# Minibinder substitutions against an Erwinia tracheiphila phage protein

The site on this phage protein from Erwinia tracheiphila presents a mixed chemical problem. Nonpolar side chains from its strands and a helix lie among charged and polar ones, so a binder must cover greasy surface while accommodating groups that prefer water. All structures and binding effects described here were computed, and none was measured.

Target sequence: MPAKLLMKEILQVTPDSKAELVIWEVDPAVKTSNHKYKYRLAYIVSNTCVVRYDNEAGKGDHKHIGDTEVKTIFTTVQQLLKDFWTDVKIFQR

Starting sequence of the 67-residue helical binder: MSEEEEISEEMLEELYREFPDIIDIVRELLERIRRRGGGDDEESARNYAAIVRLLRFLMRLRAEALQ

Computed backbone of the complex, before any changes:
């Protein structure tokens, strides 16, 4: 499946946490999504992923907040990033 | 072009309107890097570069949405 890497970064957010961000533009689209993106955004605190947004596992667009898995609705990459970082900031409290 | 300060206050202010939570976190990261010696160590330098690339990506997304 052809893929174009749009963004891949790892940020050390605090001494004990990091964000791992990967976004691809794919053709054909991921089968369980109605859009052209494949992504995995993860916030990891001391080796535990506490926030994750992805559509890679055949479950469509979804997120994991701690132990809770929730289906999400994809609109734009901009909104995806806004939502992810909002959840990260909430966890930092 | 390879300037150490590719991140301008104007860029951060423009991005804040669209991405307030990201920019709040980025400002804290930049301040932490600044206090630890301005990014002289290899880890801080890599983190700074990743921040620059992230901010540039956000600027592209914002520009595309405005067209």
């Amino acid at each position: 499946m052809p893929a174009k890497l749009l963004m891949k970064e790892i940020l050390q957010v605090t001494p004990d946490s990091k964000a791992e961000l990967v976004i691809w533009e794919v053709d054909p689209a991921v089968k369980t999504s109605n859009h052209k993106y494949k992504y995995r955004l993860a916030y990891i605190v001391s080796n535990t992923c506490v926030v994750r947004y992805d559509n890679e596992a055949g479950k469509g667009d979804h997120k994991h907040i701690g132990d809770t898995e929730v289906k999400t609705i994809f609109t734009t990459v901009q909104q995806l990033l806004k939502d992810f970082w909002t959840d990260v900031k909430i966890f930092q409290r | 072009m390879s300037e150490e300060e590719e991140i301008s206050e104007e860029m951060l202010e423009e991005l804040y309107r669209e991405f307030p939570d990201i920019i709040d976190i980025v400002r804290e990261l930049l301040e932490r890097i600044r206090r630890r010696g301005g990014g002289d160590d290899e880890e801080s330098a890599r983190n700074y570069a990743a921040i620059v690339r992230l901010l540039r990506f956000l600027m592209r997304l914002r520009a595309e949405a405005l067209q």

Each step altered the parent sequence, meaning the best binder up to that point, and was compared with it. Substituted positions always belong to the binder.

## Binder helix 3 and the neighbouring surface

Step 1 combined R53Y and L61Q. Arg53 had formed a salt bridge with target Glu9, while Leu61 lay against target Val77 and Gln78, hydrogen-bonding to the latter through backbone. The pair was predicted to diminish binding and was dropped. Tyr53 met target Met7, Glu9 and the Leu6 backbone, and Gln61 kept its neighbours but lost the hydrogen bond. A polar amide may suit Val77 poorly, although either substitution could be responsible.

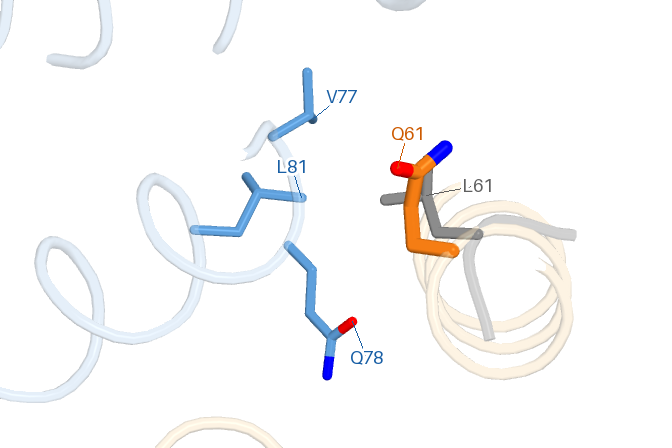
L61Q near target Val77, Gln78 and Leu81, with the old side chain gray, the new one orange and target residues blue. Throughout, dashed lines are the polar contacts of just the one model drawn; the description keeps to bonds found in a majority of the models.

Step 2 introduced E18D and A50S. Glu18 had paired with target Lys82, and Ala50 only grazed target Glu9, Ile10 and Leu11. Predicted binding was essentially unchanged, so the parent stayed. The shorter Asp18 lost the salt bridge, while Ser50 hydrogen-bonded to Glu9 and the Ile10 backbone. Such exposed polar contacts may be worth little when water competes for them.

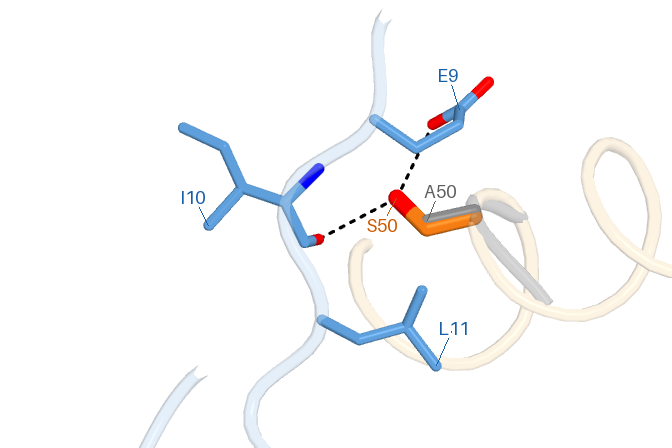
A50S beside target Glu9, Ile10 and Leu11.

In step 3, I25K replaced a residue resting on target Trp85 and Lys89, and L61P replaced the leucine at target Val77 and Gln78. This variant was predicted to bind far more weakly and was discarded. Lys25 reached target Val13, Trp85 and Gln92, but Pro61 made no lasting contact. Proline probably disturbed helix 3, and a positive charge near Lys89 may have added to the cost.

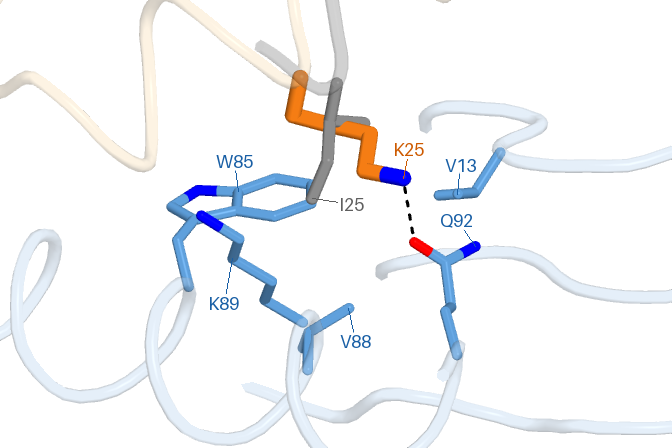
I25K among target Val13, Trp85, Val88, Lys89 and Gln92.

Step 4 made L29M and L54F. Leu29 had touched target Val13, and Leu54 scarcely reached target Met7, Leu11 and Leu21. The pair was predicted to boost binding, and both substitutions entered the parent sequence. Met29 now spanned Leu11 and Val13, while Phe54 settled against Met7, Leu11, Leu21 and target Trp85. Together they probably filled nonpolar space that the leucines had left open.

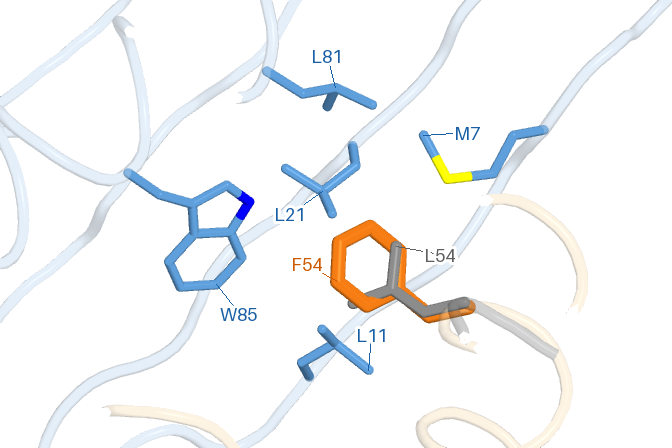
L54F with target Met7, Leu11, Leu21, Leu81 and Trp85.

Step 5 paired S2P, at a position with no persistent target contact, with N47Q, where asparagine lay against target Gln12. The substitutions were predicted to be harmless, but offered no gain and were not kept. Pro2 remained out of contact and Gln47 still met Gln12, consistent with one amide standing in for another.

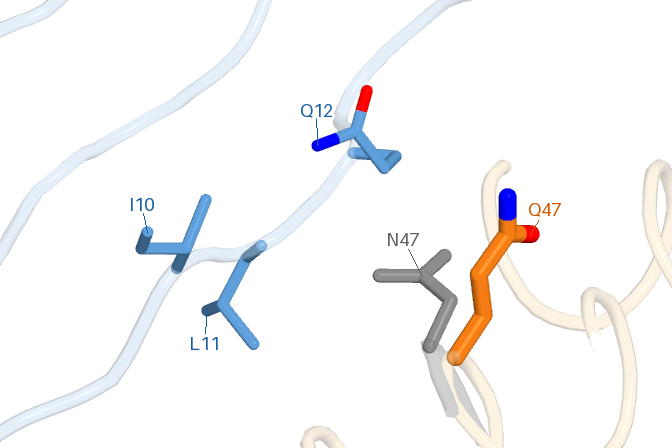
N47Q beside target Ile10, Leu11 and Gln12.

## The end of binder helix 1 and the polar rim

Step 6 tested F19L and R53Q. Phe19 had rested against target Gln78 and Lys82, and Arg53 had paired with target Glu9. The combination was predicted to be very harmful and was rejected. Leu19 kept the same neighbours, but Gln53 disengaged from the target, and binder Glu18 lost its hold on Lys82. Loosening both flanks at once may explain the size of the effect.

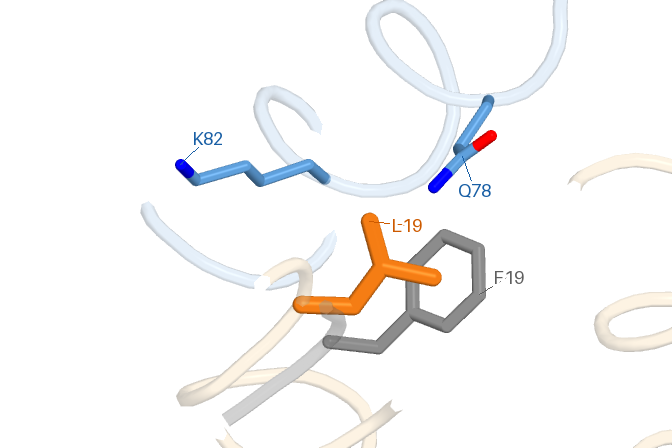
F19L next to target Gln78 and Lys82.

Step 7 made E18W and R32W, replacing the partner of target Lys82 and an arginine that touched target Thr14 and hydrogen-bonded to the Val13 backbone. No appreciable change in binding was predicted, and the parent stood. Trp18 lay against target Gln78, with a backbone hydrogen bond to Lys82, and Trp32 met target Pro15. The rings may simply have traded one peripheral contact for another.

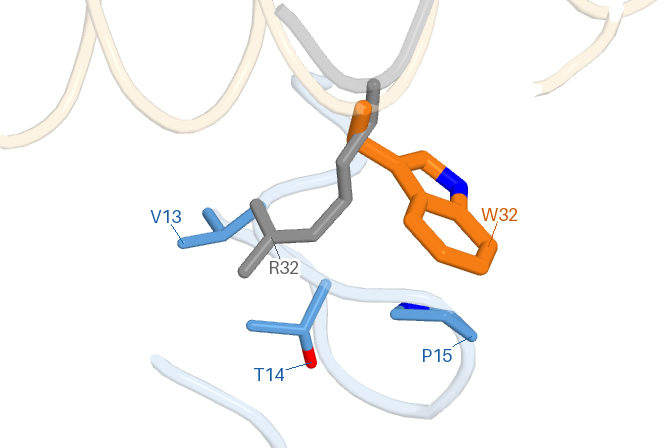
R32W near target Val13, Thr14 and Pro15.

In step 8, E18T removed the glutamate paired with target Lys82, and G39L replaced a loop glycine with no regular target contact. The variant was predicted to bind more tightly and became the parent sequence. Thr18 rested against target Gln78, Leu39 remained off the interface, and binder Leu61 lost contact with Gln78. These contacts do not explain the gain, and neither substitution can be credited alone.

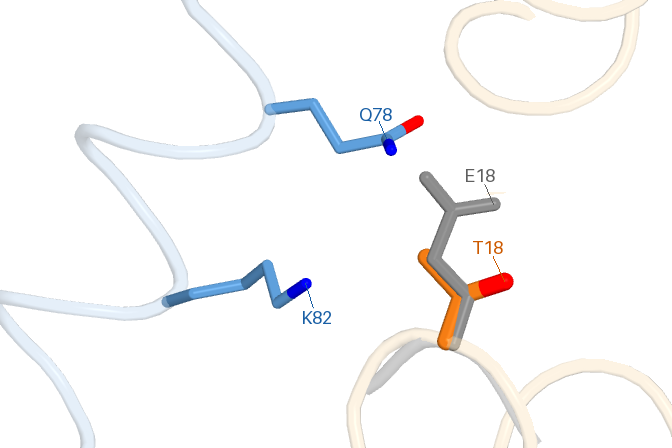
E18T beside target Gln78 and Lys82.

Step 9 combined N47Q with R56N. Asn47 had touched target Gln12 and hydrogen-bonded to its backbone, whereas Arg56 had no stable partner on the target. The pair was predicted to be neutral and was set aside. Gln47 kept the contact without the hydrogen bond, suggesting that the bond was dispensable, and Asn56 stayed uninvolved.

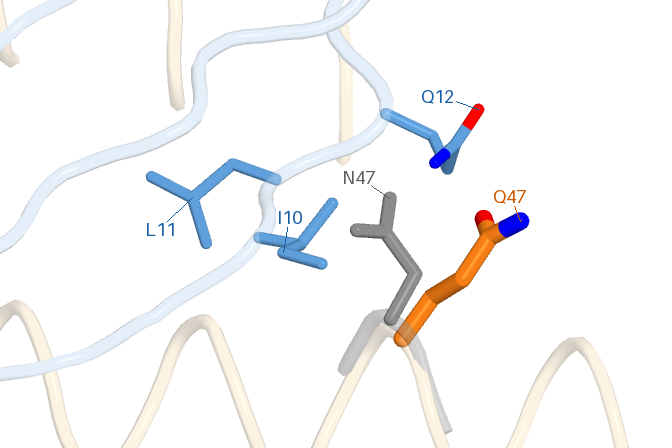
N47Q alongside target Ile10, Leu11 and Gln12.

Step 10 introduced A50D, at the alanine skimming target Glu9, Ile10 and Leu11, and L61F, at the leucine touching target Val77. Weaker binding was predicted, so neither was retained. Asp50 placed a negative charge close to Glu9, binder Asn47 lost its hydrogen bond to target Gln12, and Phe61 still met Val77. Charge repulsion was a likely cause, since neutral serine had been tolerated at position 50, but the bulkier Phe61 may have contributed.

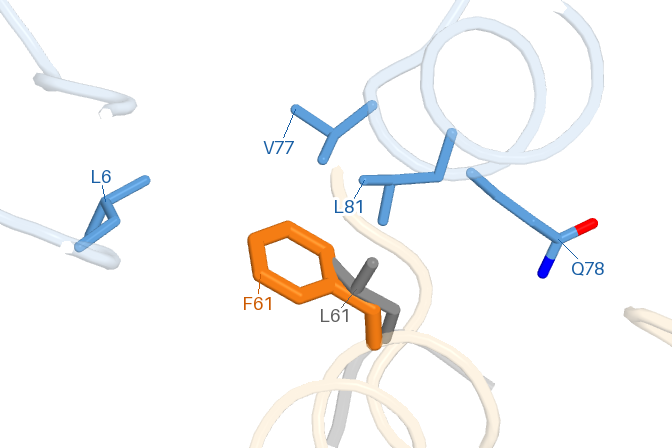
L61F near target Leu6, Val77, Gln78 and Leu81.

Step 11 made T18I and R62E. Thr18 had leaned on target Gln78, which Arg62 merely brushed. Binding was predicted to stay about level, leaving the parent in place. Ile18 kept the contact and Glu62 remained marginal, so neither the threonine hydroxyl nor the charge at position 62 appeared important.

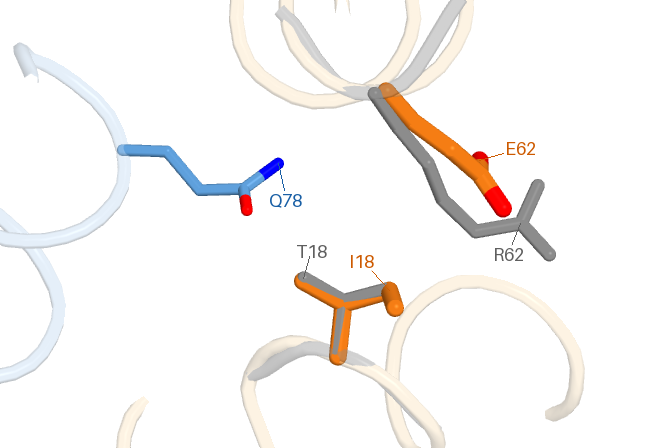
T18I and R62E around target Gln78.

In step 12, T18E returned glutamate to the position touching target Gln78, while R53N replaced the arginine paired with target Glu9. The variant was predicted to bind about as well as its parent and was not adopted. Glu18 regained its salt bridge to target Lys82, and Asn53 hydrogen-bonded to Glu9. A neutral partner for Glu9 may therefore suffice, unless the restored bridge masked a loss.

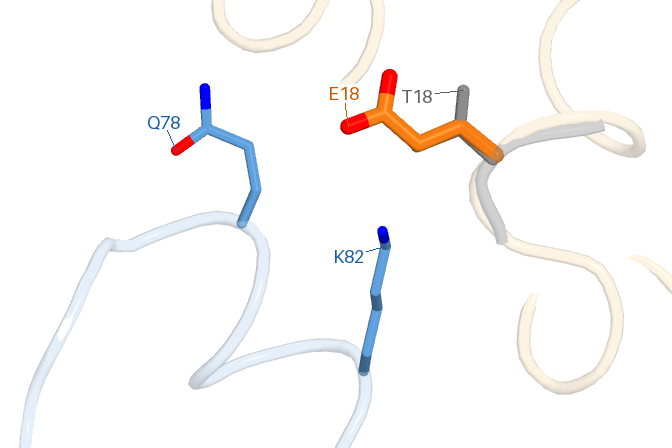
T18E facing target Gln78 and Lys82.

Step 13 paired F19V with E43M. Phe19 had covered target Gln78 and Lys82, and Glu43 only just reached target Gln12. These substitutions were predicted to be harmless, and the parent was kept. Val19 touched Lys82 alone, Met43 made no lasting contact, and binder Phe54 gained target Leu81. An aromatic ring at position 19 thus seemed unnecessary, which argued against its removal alone explaining step 6.

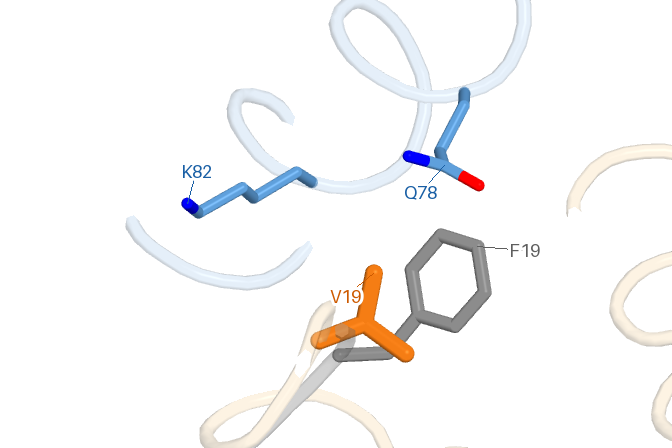
F19V beside target Gln78 and Lys82.

## The surface around target Trp85

Step 14 combined F19K and F54M. Phe19 had met target Gln78 and Lys82, while Phe54 contacted target Met7, Leu11, Leu21 and Trp85. The pair was predicted to diminish binding and was abandoned. Lys19 touched only Gln78, and Met54 no longer reached Leu21. Poorer filling of the nonpolar patch, repulsion between Lys19 and Lys82, or both could account for this.

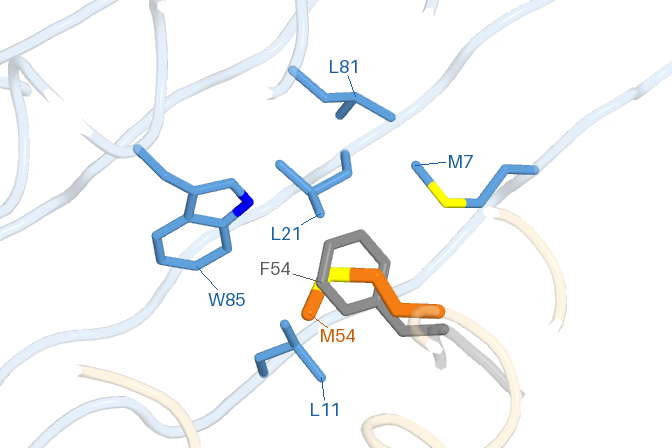
F54M among target Met7, Leu11, Leu21, Leu81 and Trp85.

Step 15 tested I25N and I51M. Ile25 had lain across target Trp85, Val88 and Lys89, and Ile51 grazed target Leu11. Predicted binding hardly moved, and neither was carried forward. Asn25 touched target Val13 and hydrogen-bonded to Trp85 and target Gln92, while Met51 stayed marginal. The new bonds may have offset the lost nonpolar contact.

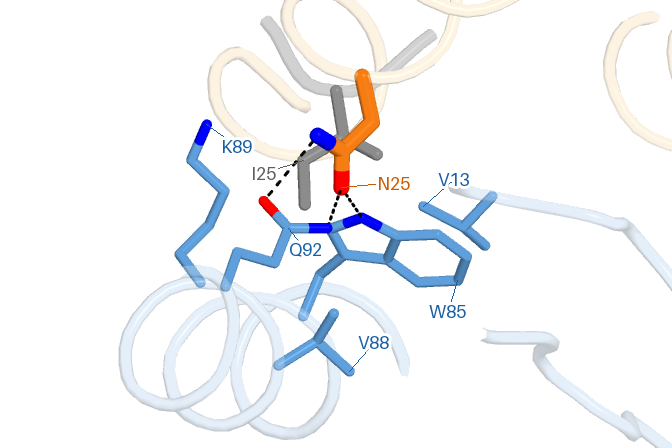
I25N with target Val13, Trp85, Val88, Lys89 and Gln92.

Step 16 made R32G and R62E. Arg32 had engaged the target's Val13 backbone, Thr14 and Pro15, whereas Arg62 skirted target Gln78. The pair was predicted to leave binding much as before, so the parent remained. Gly32 gave up those contacts and Glu62 stayed peripheral. As with tryptophan earlier, the result suggested that Arg32 contributed little.

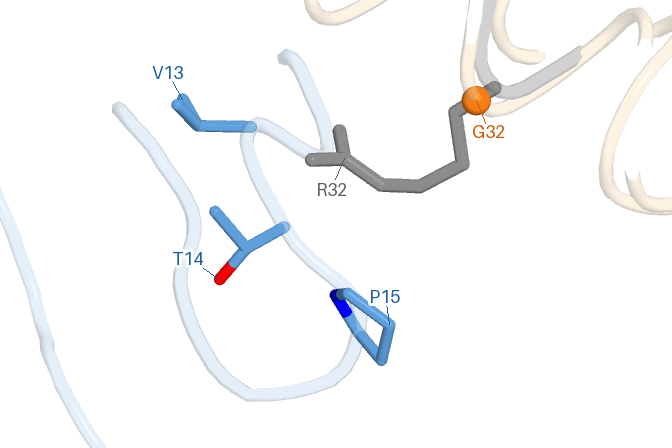
R32G near target Val13, Thr14 and Pro15.

In step 17, T18G removed the side chain touching target Gln78, and L58Y replaced a leucine in faint contact with target Leu81. Binding was predicted to diminish sharply, and the variant was discarded. Gly18 only grazed target Lys82, and Tyr58 hydrogen-bonded to Gln78. Binder Phe19 shifted from Gln78 toward target Leu81 and Trp85, and binder Phe54 lost target Leu11. The larger tyrosine may have crowded the interface, while glycine may have loosened helix 1.

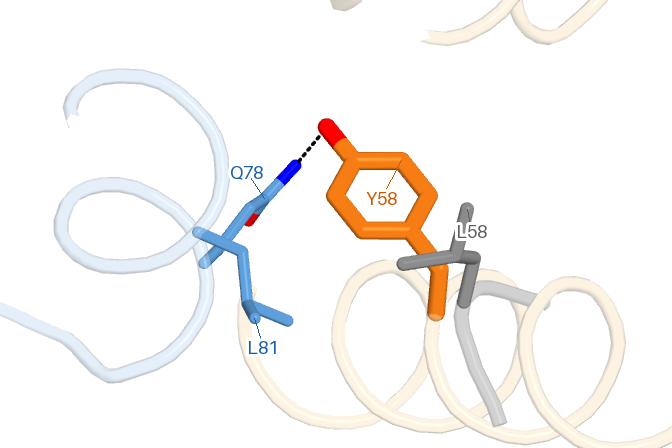
L58Y beside target Gln78 and Leu81.

Step 18 introduced D21E and R60E. Binder Asp21 had hydrogen-bonded to target Thr86 and formed a salt bridge with target Lys89, while Arg60 brushed target Leu6. The substitutions were predicted to be neutral and were not kept. Glu21 still touched Thr86 and Lys89 but lost both polar bonds, and Glu60 made no lasting contact. These rim bonds apparently added little.

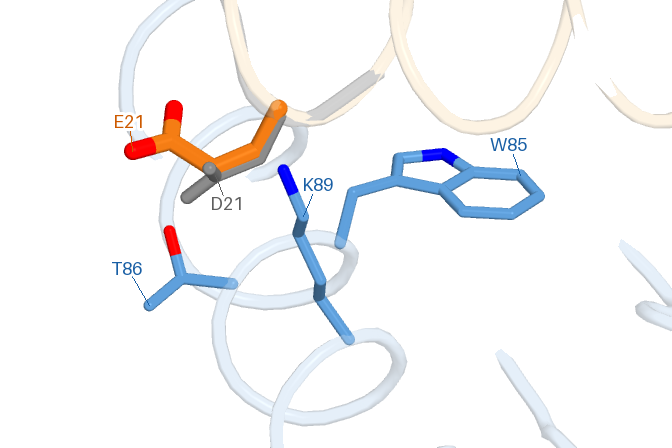
D21E near target Trp85, Thr86 and Lys89.

## The interface as a whole

The best design came from step 8 and carried E18T, L29M, G39L and L54F. It was predicted to bind more tightly than the starting binder, with a confidently modelled interface.

Final binder sequence: MSEEEEISEEMLEELYRTFPDIIDIVREMLERIRRRGGLDDEESARNYAAIVRFLRFLMRLRAEALQ

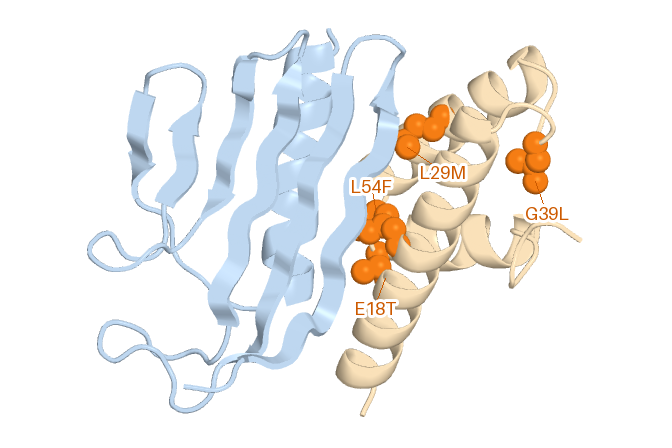
The final complex, with the target pale blue, the binder pale orange and side chains that differ from the start as orange spheres.

The predictions favored thorough nonpolar coverage of the target's strands and adjoining helix. Binder Phe54 covered target Met7, Leu11, Leu21 and Trp85, and binder Met29 covered Leu11 and Val13, although the two were only introduced together. Binder Phe57 met target Leu6, Met7, Ile23, Val77 and Leu81, and binder Ile22 met Leu81 and Trp85, but neither was varied. Leucine seemed suitable at binder position 61, since every pair replacing it was predicted to be harmful.

The rim appeared more permissive. Binder positions 18, 21, 32 and 47 accepted other side chains, position 19 tolerated valine and position 25 tolerated asparagine. Position 53 fared best with arginine or asparagine, each bonding to target Glu9.

With the caveat that all substitutions came in pairs, the predictions favored avoiding an acid at binder position 50 near target Glu9, lysine at 19 or 25 near the target's lysines, proline within helix 3, and tyrosine at 58 combined with glycine at 18.